The starting design was a 76-residue minibinder, modelled against a dual specificity protein phosphatase from a fish of the Percomorphaceae.

Target sequence: PVEPLNQVWPHLYIGDESAARDVATLSSLGVTHVLNAAAGRGRINTGQQFYSHMEVEYCGVEAADHPEFNLQPFFIPAAQFIDKALRNNGKVFVHCAMGVSRSGALVLAYLMMCQGLSLAEAIAAVRLNRDIGPNSGFLQQLLHLELSLRTEGENPP

Starting binder sequence: MRFFESLTEEEIEELMRRLEKAADRKLEREEKRIEESKGPSPEEAEKVYKGAADYRRLMAEILRRELEYYRERRQQ

The predicted pose of the binder on its target:
């Protein structure tokens, strides 16, 4: 069984819906930013107002957890949200329903794009602390992202 | 690459073995659930098994590519 919430990188946490609703714990950790990877009607519809008693910035990503869902358009905005928060000494909590697939995939994308890790490195680093596993479609999309990043890194600078 | 750059090749290979083993265990758990008939319909079980198998295949590819990339950079 996966814990409700784990720290997977300095100032960066992944968790499930129960952790997302546990305002006392998030507040005690000093979380300043929440990224909901399972936002939207019929999913986890917390939103900025749910966190109105915390000083947090909220971002919702309306992702479904199945291999056919295209998560790629959200990689850049999610990575930018996380990166901006961490560069400003914030603490980021990224979640979905189970804290395994959608949130895992977005955190891996952040580590690849903003911290320069390969996909293998990012997976290894996160799994030291949390048993994540993006669905196979998300994993394929992350592999595609890696190939793009390696081509860019090898040609320009 | 900052993460792997501080590790020996042996340490990287060990981490990769752990990732591959985790993917194998995921597939084995789904096979066991199917055999025990405790979970979803046969159709749902087939989809879950396929997902775990695809995950294992992709993980193996990711790890193979990373090891090739690491070795090429060390040859330079």
């Amino acid at each position: 069984p996966v814990e409700p919430l784990n720290q997977v990188w300095p100032h960066l946490y992944i968790g499930d819906e129960s952790a997302a609703r546990d305002v006392a714990t998030l507040s005690s950790l000093g979380v300043t930013h929440v990224l909901n990877a399972a936002a939207g009607r019929g999913r986890i519809n917390t939103g900025q107002q749910f966190y109105s008693h915390m000083e947090v910035e909220y971002c919702g990503v309306e992702a479904a957890d199945h291999p056919e869902f295209n998560l790629q358009p959200f990689f850049i905005p999610a990575a930018q949200f996380i990166d901006k928060a961490l560069r400003n000494n914030g603490k980021v909590f990224v979640h979905c329903a189970m804290g395994v697939s959608r949130s895992g995939a977005l955190v891996l994308a952040y580590l690849m794009m903003c911290q320069g890790l390969s996909l293998a490195e990012a997976i290894a680093a996160v799994r030291l602390n949390r048993d994540i596993g993006p669905n196979s479609g998300f994993l394929q999309q992350l592999l595609h992202l890696e190939l793009s990043l390696r081509t860019e890194g090898e040609n320009p600078p | 690459m900052r993460f792997f750059e501080s590790l020996t090749e042996e340490e990287i290979e060990e981490l990769m073995r752990r990732l591959e083993k985790a993917a194998d265990r995921k597939l084995e758990r789904e096979e066991k659930r199917i055999e025990e008939s405790k979970g979803p319909s046969p159709e749902e079980a087939e989809k879950v098994y396929k997902g775990a198998a695809d995950y294992r295949r992709l993980m193996a590819e990711i790890l193979r590519r990373e090891l090739e990339y690491y070795r090429e950079r060390r040859q330079q």

The binder sat on the target through an N-terminal loop and two helices. In the loop, M1 hydrogen-bonded to the target's G116 and E121, while F3 and F4 lay over the target helix running from A120 to L128. On the first helix, L19 rested against the target's I123. The second helix laid Y55, L58, M59 and I62 across a mostly nonpolar patch that included the target's L119, A120, I123 and L139. Further along, the binder's E61, R65, E66 and Y69 met the target's L143, L147, S118 and R150.

All structures here were computed, and the outcomes rest on those models rather than on measurement.

## Step 1: I62Q+L63V

Against the target, the I62Q+L63V variant was predicted to perform far worse than the running best, at this point the starting design. No reliable pose emerged. On the second helix, I62 had nestled against the target's L119, A120 and L139, whereas L63 only grazed A120. A polar amide among those nonpolar groups is the likelier cause, although this step alone could not separate the edits.

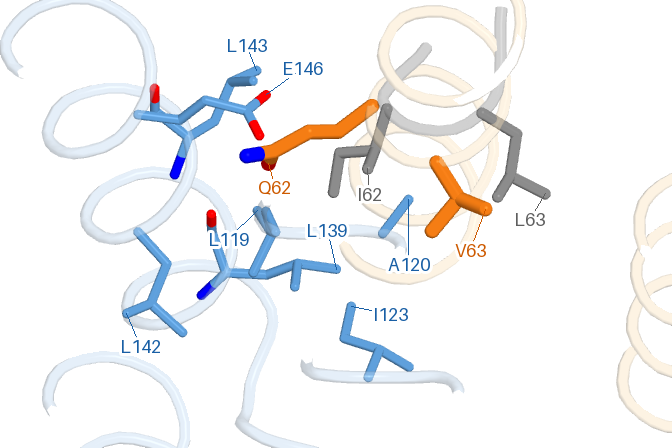
I62Q+L63V laid onto the earlier pose near the target's L119, A120 and L139, with old side chains gray, new ones orange and target residues blue. In every panel, a dashed line is a polar contact in that particular model; only those that persist from model to model count as bonds in the text.

## Step 2: L19I+A22P

Of the two, the running best and the L19I+A22P variant, the better predicted binder was the running best, by a wide margin. L19 had touched the target's I123, and A22 had just reached R127, but the variant could not be placed with confidence. Proline lacks a backbone NH and may have disrupted the first helix. Isoleucine, branching closer to the backbone than leucine, may also have fitted poorly.

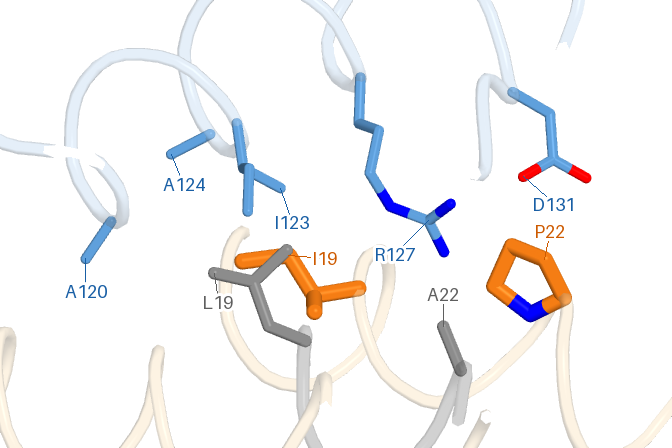
L19I+A22P beside the target's I123, A124 and R127.

## Step 3: F3W

It seemed from the prediction that the F3W variant bound much less strongly than the running best. The binder's F3 had lain against the target's E121, A125 and L128, and with tryptophan the pose became uncertain. Both side chains are aromatic, so the larger indole was perhaps the wrong size or shape for this surface.

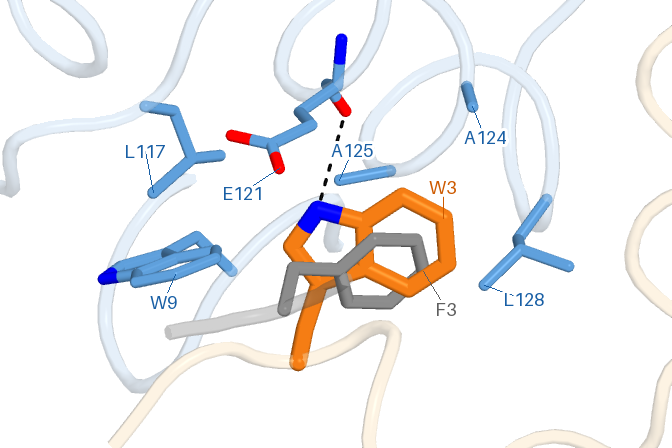
F3W among the target's L117, E121, A125 and L128.

## Step 4: E5M+E66K

The predicted consequence of E5M+E66K was greatly weakened binding. No dependable pose remained. The loop residue E5 had hardly touched the target's E121. E66, on the second helix, had hydrogen-bonded to S118, rested on A120 and formed a salt bridge with R150, despite lying near the acidic E121 and E146. Lysine would face R150 with a like charge, a plausible cause that was not tested apart from E5M.

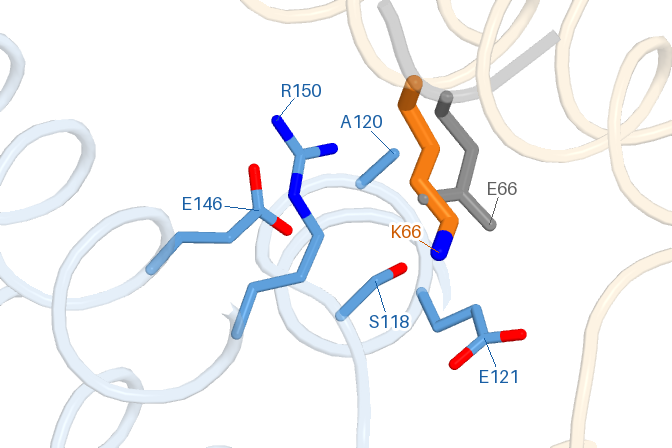
E66K near the target's S118, E121, E146 and R150.

## Step 5: R65A

The R65A edit was computed to be strongly destabilizing for binding. R65 had leaned on the target's L147, and the alanine variant found no trustworthy placement. Arginine's long stem can cover a leucine in a way that a methyl group cannot, though that one contact hardly explains so large a loss.

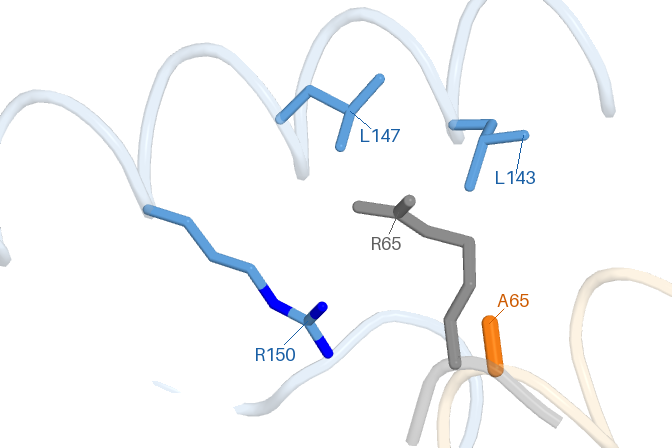
R65A beside the target's L143, L147 and R150.

## Step 6: R65E

The modelled interface after R65E was plausibly far less stable. Again the pose was unresolved. Glutamate restored some of the length that alanine lacked but reversed the charge. The two results suggested that arginine's reach toward the target's L147, or its charge within a glutamate-rich binder helix, mattered.

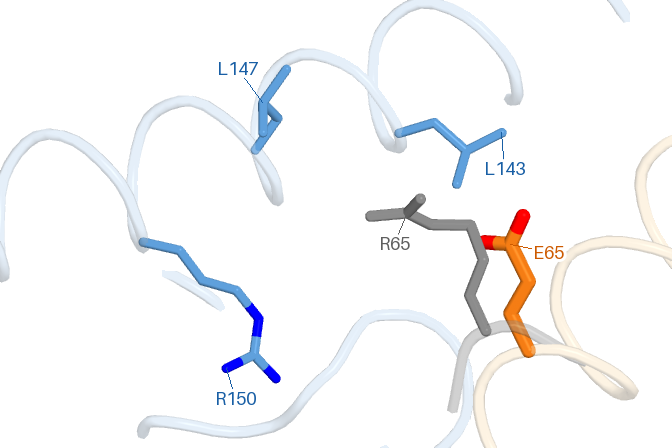
R65E with the target's L143, L147 and R150.

## Step 7: A22D+K26R

The A22D+K26R variant was predicted to perform better than the running best. Where A22 had only brushed the target's R127, D22 lay against it and formed a salt bridge. K26 had made no lasting contact, and R26 now stood near the like-charged R127. D22 was similarly close to the target's acidic D131, and the binder's F4 lost its contact with A120. The new charge pair on the first helix plausibly outweighed these costs, but neither edit was tested alone. Both were carried forward.

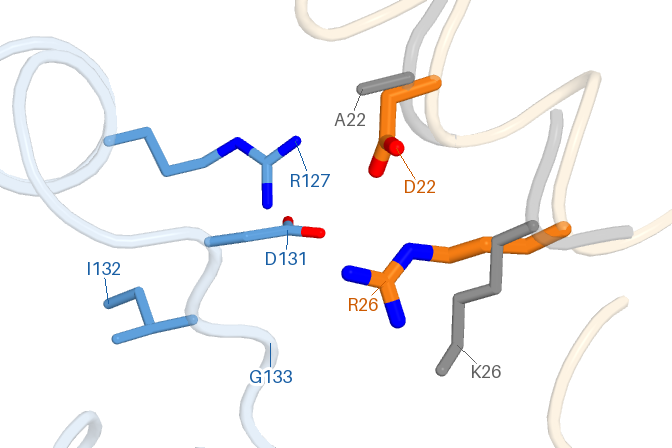
A22D+K26R facing the target's R127, D131 and G133.

## Step 8: I62F

Between the running best and the I62F variant, the prediction heavily favored the running best. The variant had no credible pose. Phenylalanine kept the position nonpolar, but its rigid ring may not have fitted where isoleucine met the target's L119, A120 and L139. Read with step 1, this suggested a need for both nonpolar character and modest size.

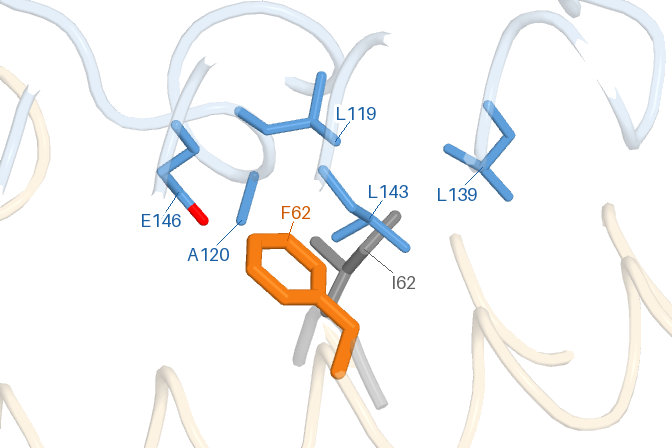
I62F against the target's L119, A120 and L139.

## Step 9: L19F+E61D

The L19F+E61D variant appeared in the model to bind far less strongly than the running best. L19 had sat on the target's I123 and A124, whereas F19 merely skimmed R127. On the second helix, the shorter D61 gave up the faint contact E61 had with L143. The binder shifted, and its F3 left the target's A125. The ring may have been too bulky for leucine's place, though aspartate, a poor helix former, could have contributed.

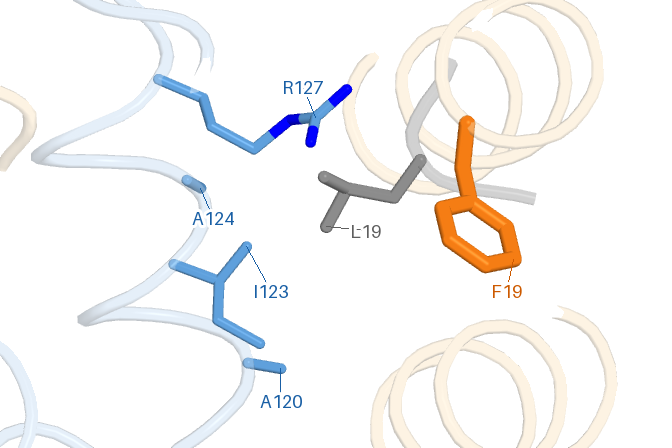
L19F near the target's I123, A124 and R127.

## Step 10: L19Y+E66N

The computed effect of L19Y+E66N was a severe weakening of binding. The pose could not be established. Tyrosine put another large ring where L19 had met the target's I123 and A124, and neutral asparagine could not keep E66's salt bridge with R150. Either change might have been enough.

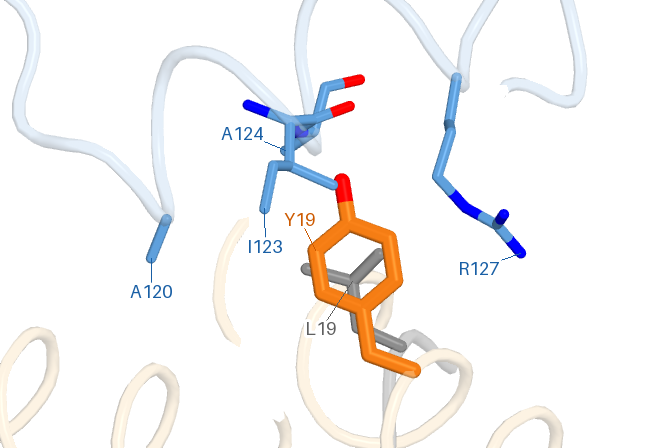
L19Y beside the target's A120, I123 and A124.

## Step 11: R26Y+E61T

The verdict predicted for R26Y+E61T was strongly destabilizing, and the variant had no settled placement. R26 had been near the target's like-charged R127, and E61 had scarcely reached L143. These slight contacts did not explain the loss. Threonine's low helix propensity was one possible factor.

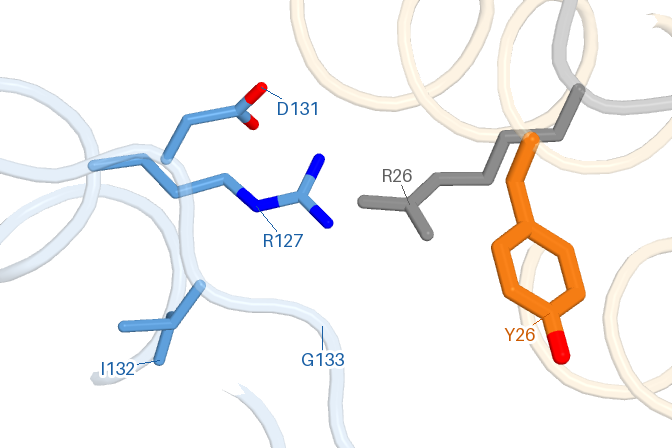
R26Y near the target's R127, D131 and G133.

## Step 12: D22F

After D22F, the predicted interface was plausibly much less stable. F22 touched the target's R127, I132 and G133 but could not form aspartate's salt bridge. The binder moved: L15 gained A124, and R25 paired with D131 while approaching R127, but F3 lost A125 and F4 lost A124. This single edit suggested that the charge pair at position 22 was worth more than broader packing.

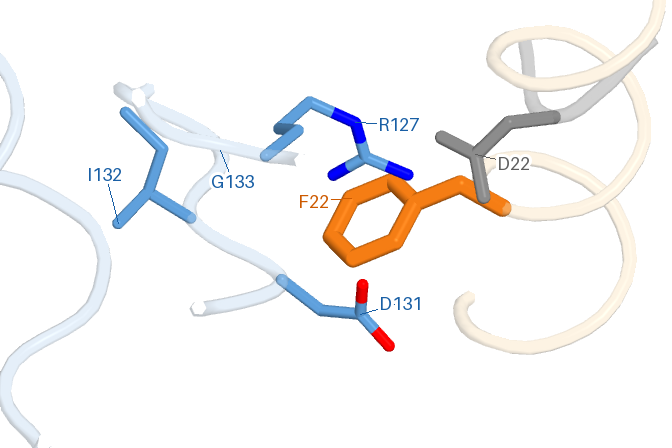
D22F against the target's R127, I132 and G133.

## Step 13: L63V

Against the target, the L63V variant was computed to outperform the running best, and it was carried forward. L63 had grazed the target's A120, while V63 had no steady contact. Meanwhile M16, on the binder's first helix, came to rest on A120. The smaller side chain may have let the helices settle differently. The result also pointed to I62Q as the damaging edit in step 1, although the background had since changed.

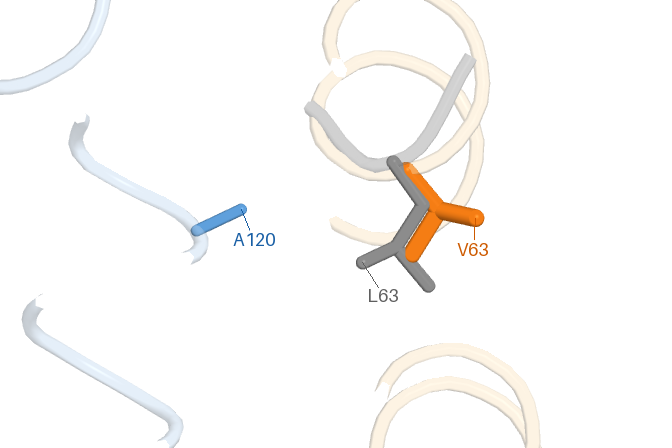
L63V near the target's A120.

## Step 14: Y55Q

Of the running best and the Y55Q variant, the running best was by far the better predicted binder. Y55, on the second helix, had covered the target's G133 and L139. Q55 kept G133 and hydrogen-bonded to the backbone of P134, but no longer reached L139. The binder's F3 and F4 gained contacts, while M16 left A120, L19 moved from I123 to R127, and D22 stopped packing on R127. One hydrogen bond apparently could not replace the ring's nonpolar surface.

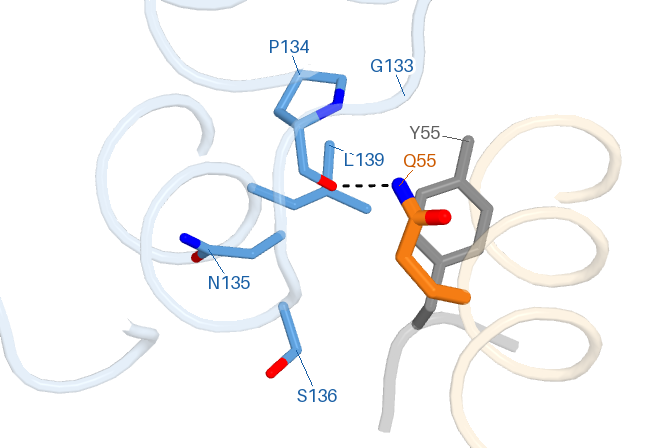
Y55Q with the target's G133, P134 and L139.

## Step 15: D22Y+R26M

The D22Y+R26M variant seemed, as modelled, to bind much more weakly than the running best. Y22 lay on the target's R127 and hydrogen-bonded to the backbone of I132, but the salt bridge was gone, and M26 made no lasting contact. The binder's R25 and R29 paired with the target's D131, while M16 lost A120 and Y55 traded G133 for a hydrogen bond to P134. As in step 12, new charge pairs elsewhere did not appear to compensate, though R26M may have shared the blame.

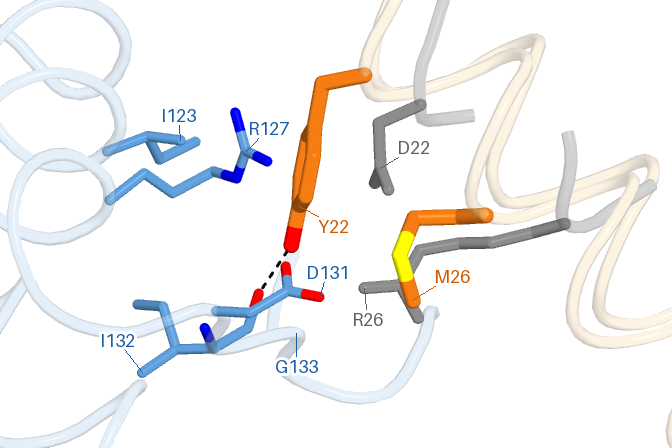
D22Y+R26M facing the target's R127, D131 and I132.

## Step 16: R26D

The expected consequence of R26D was sharply weakened binding. Aspartate removed the like charge beside the target's R127 but made no steady contact of its own. The binder slid, losing F3's contact with L117, F4's hydrogen bond to E121 and M16's contact with A120, although F4, L19 and Y55 found other partners. Arginine therefore seemed useful despite the apparent repulsion, perhaps by pairing with D22 one helical turn away.

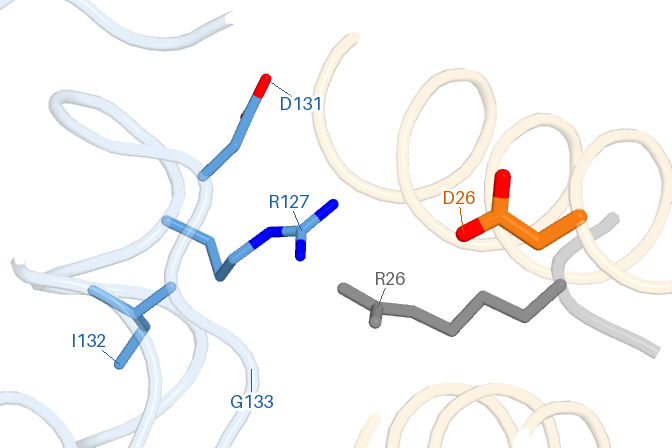
R26D near the target's R127, D131 and G133.

## Step 17: G51D

The G51D edit was predicted to be stabilizing for binding, and it was kept. G51, on the second helix, had barely reached the target's S136. D51 rested on N135 and hydrogen-bonded to both the backbone and side chain of S136. A short carboxylate suits such a site, where a loop enters a helix and backbone NH groups are often free. The binder's F4 lost A124, but L19 gained A120 and A124, and R26 hydrogen-bonded to the backbone of P134. The like-charge encounters of D22 and R26 also disappeared.

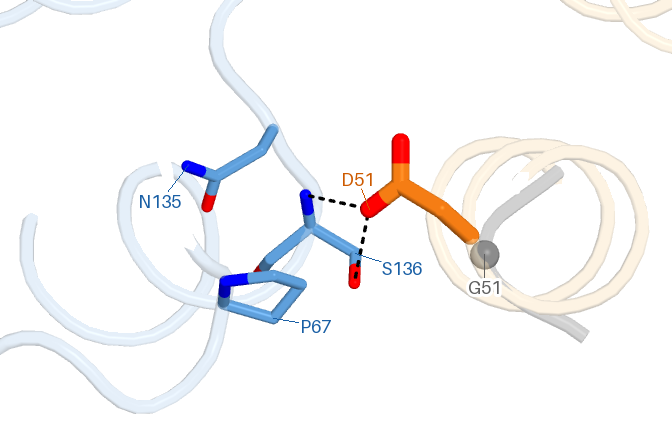
G51D beside the target's P67, N135 and S136.

## What the target favors

The best design overall carried A22D+K26R+G51D+L63V. It was predicted to bind far better than the start, with a confidently modelled interface.

Final binder sequence: MRFFESLTEEEIEELMRRLEKDADRRLEREEKRIEESKGPSPEEAEKVYKDAADYRRLMAEIVRRELEYYRERRQQ

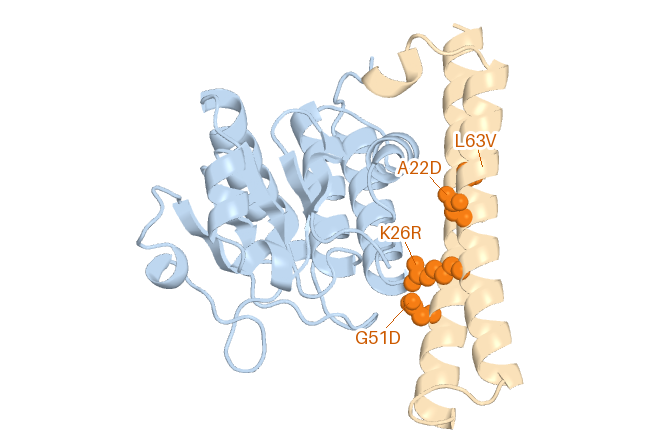
The whole final complex, with the target pale blue, the binder pale orange and the side chains that differ from the start as orange spheres.

The predictions favored a closely fitted nonpolar center. The binder's I62 met the target's L119, A120 and L139, with Y55 and L58 also covering L139, while M16 lay on A120 and L19 on A120, I123 and A124. In the loop, phenylalanine suited position 3, against the target's L117 to L128. Valine was preferred to leucine at position 63, just off the interface.

Around that center, the models favored aspartate at binder position 22 for the target's R127, aspartate at 51 for S136, and arginine at 26 for the backbone of G133 and P134. Glutamate at 66, paired with the target's R150, appeared worth keeping, although it was only changed alongside other edits, as was L19. So did arginine at 65, even though it had no steady target contact in the final model.

The predictions argued against larger rings at binder positions 3 and 62, and probably 19, against glutamine at 55 and probably 62, and against proline in the first helix. They also disfavored trading the salt bridge at 22 for aromatic packing, or placing an acid at 26 or 65.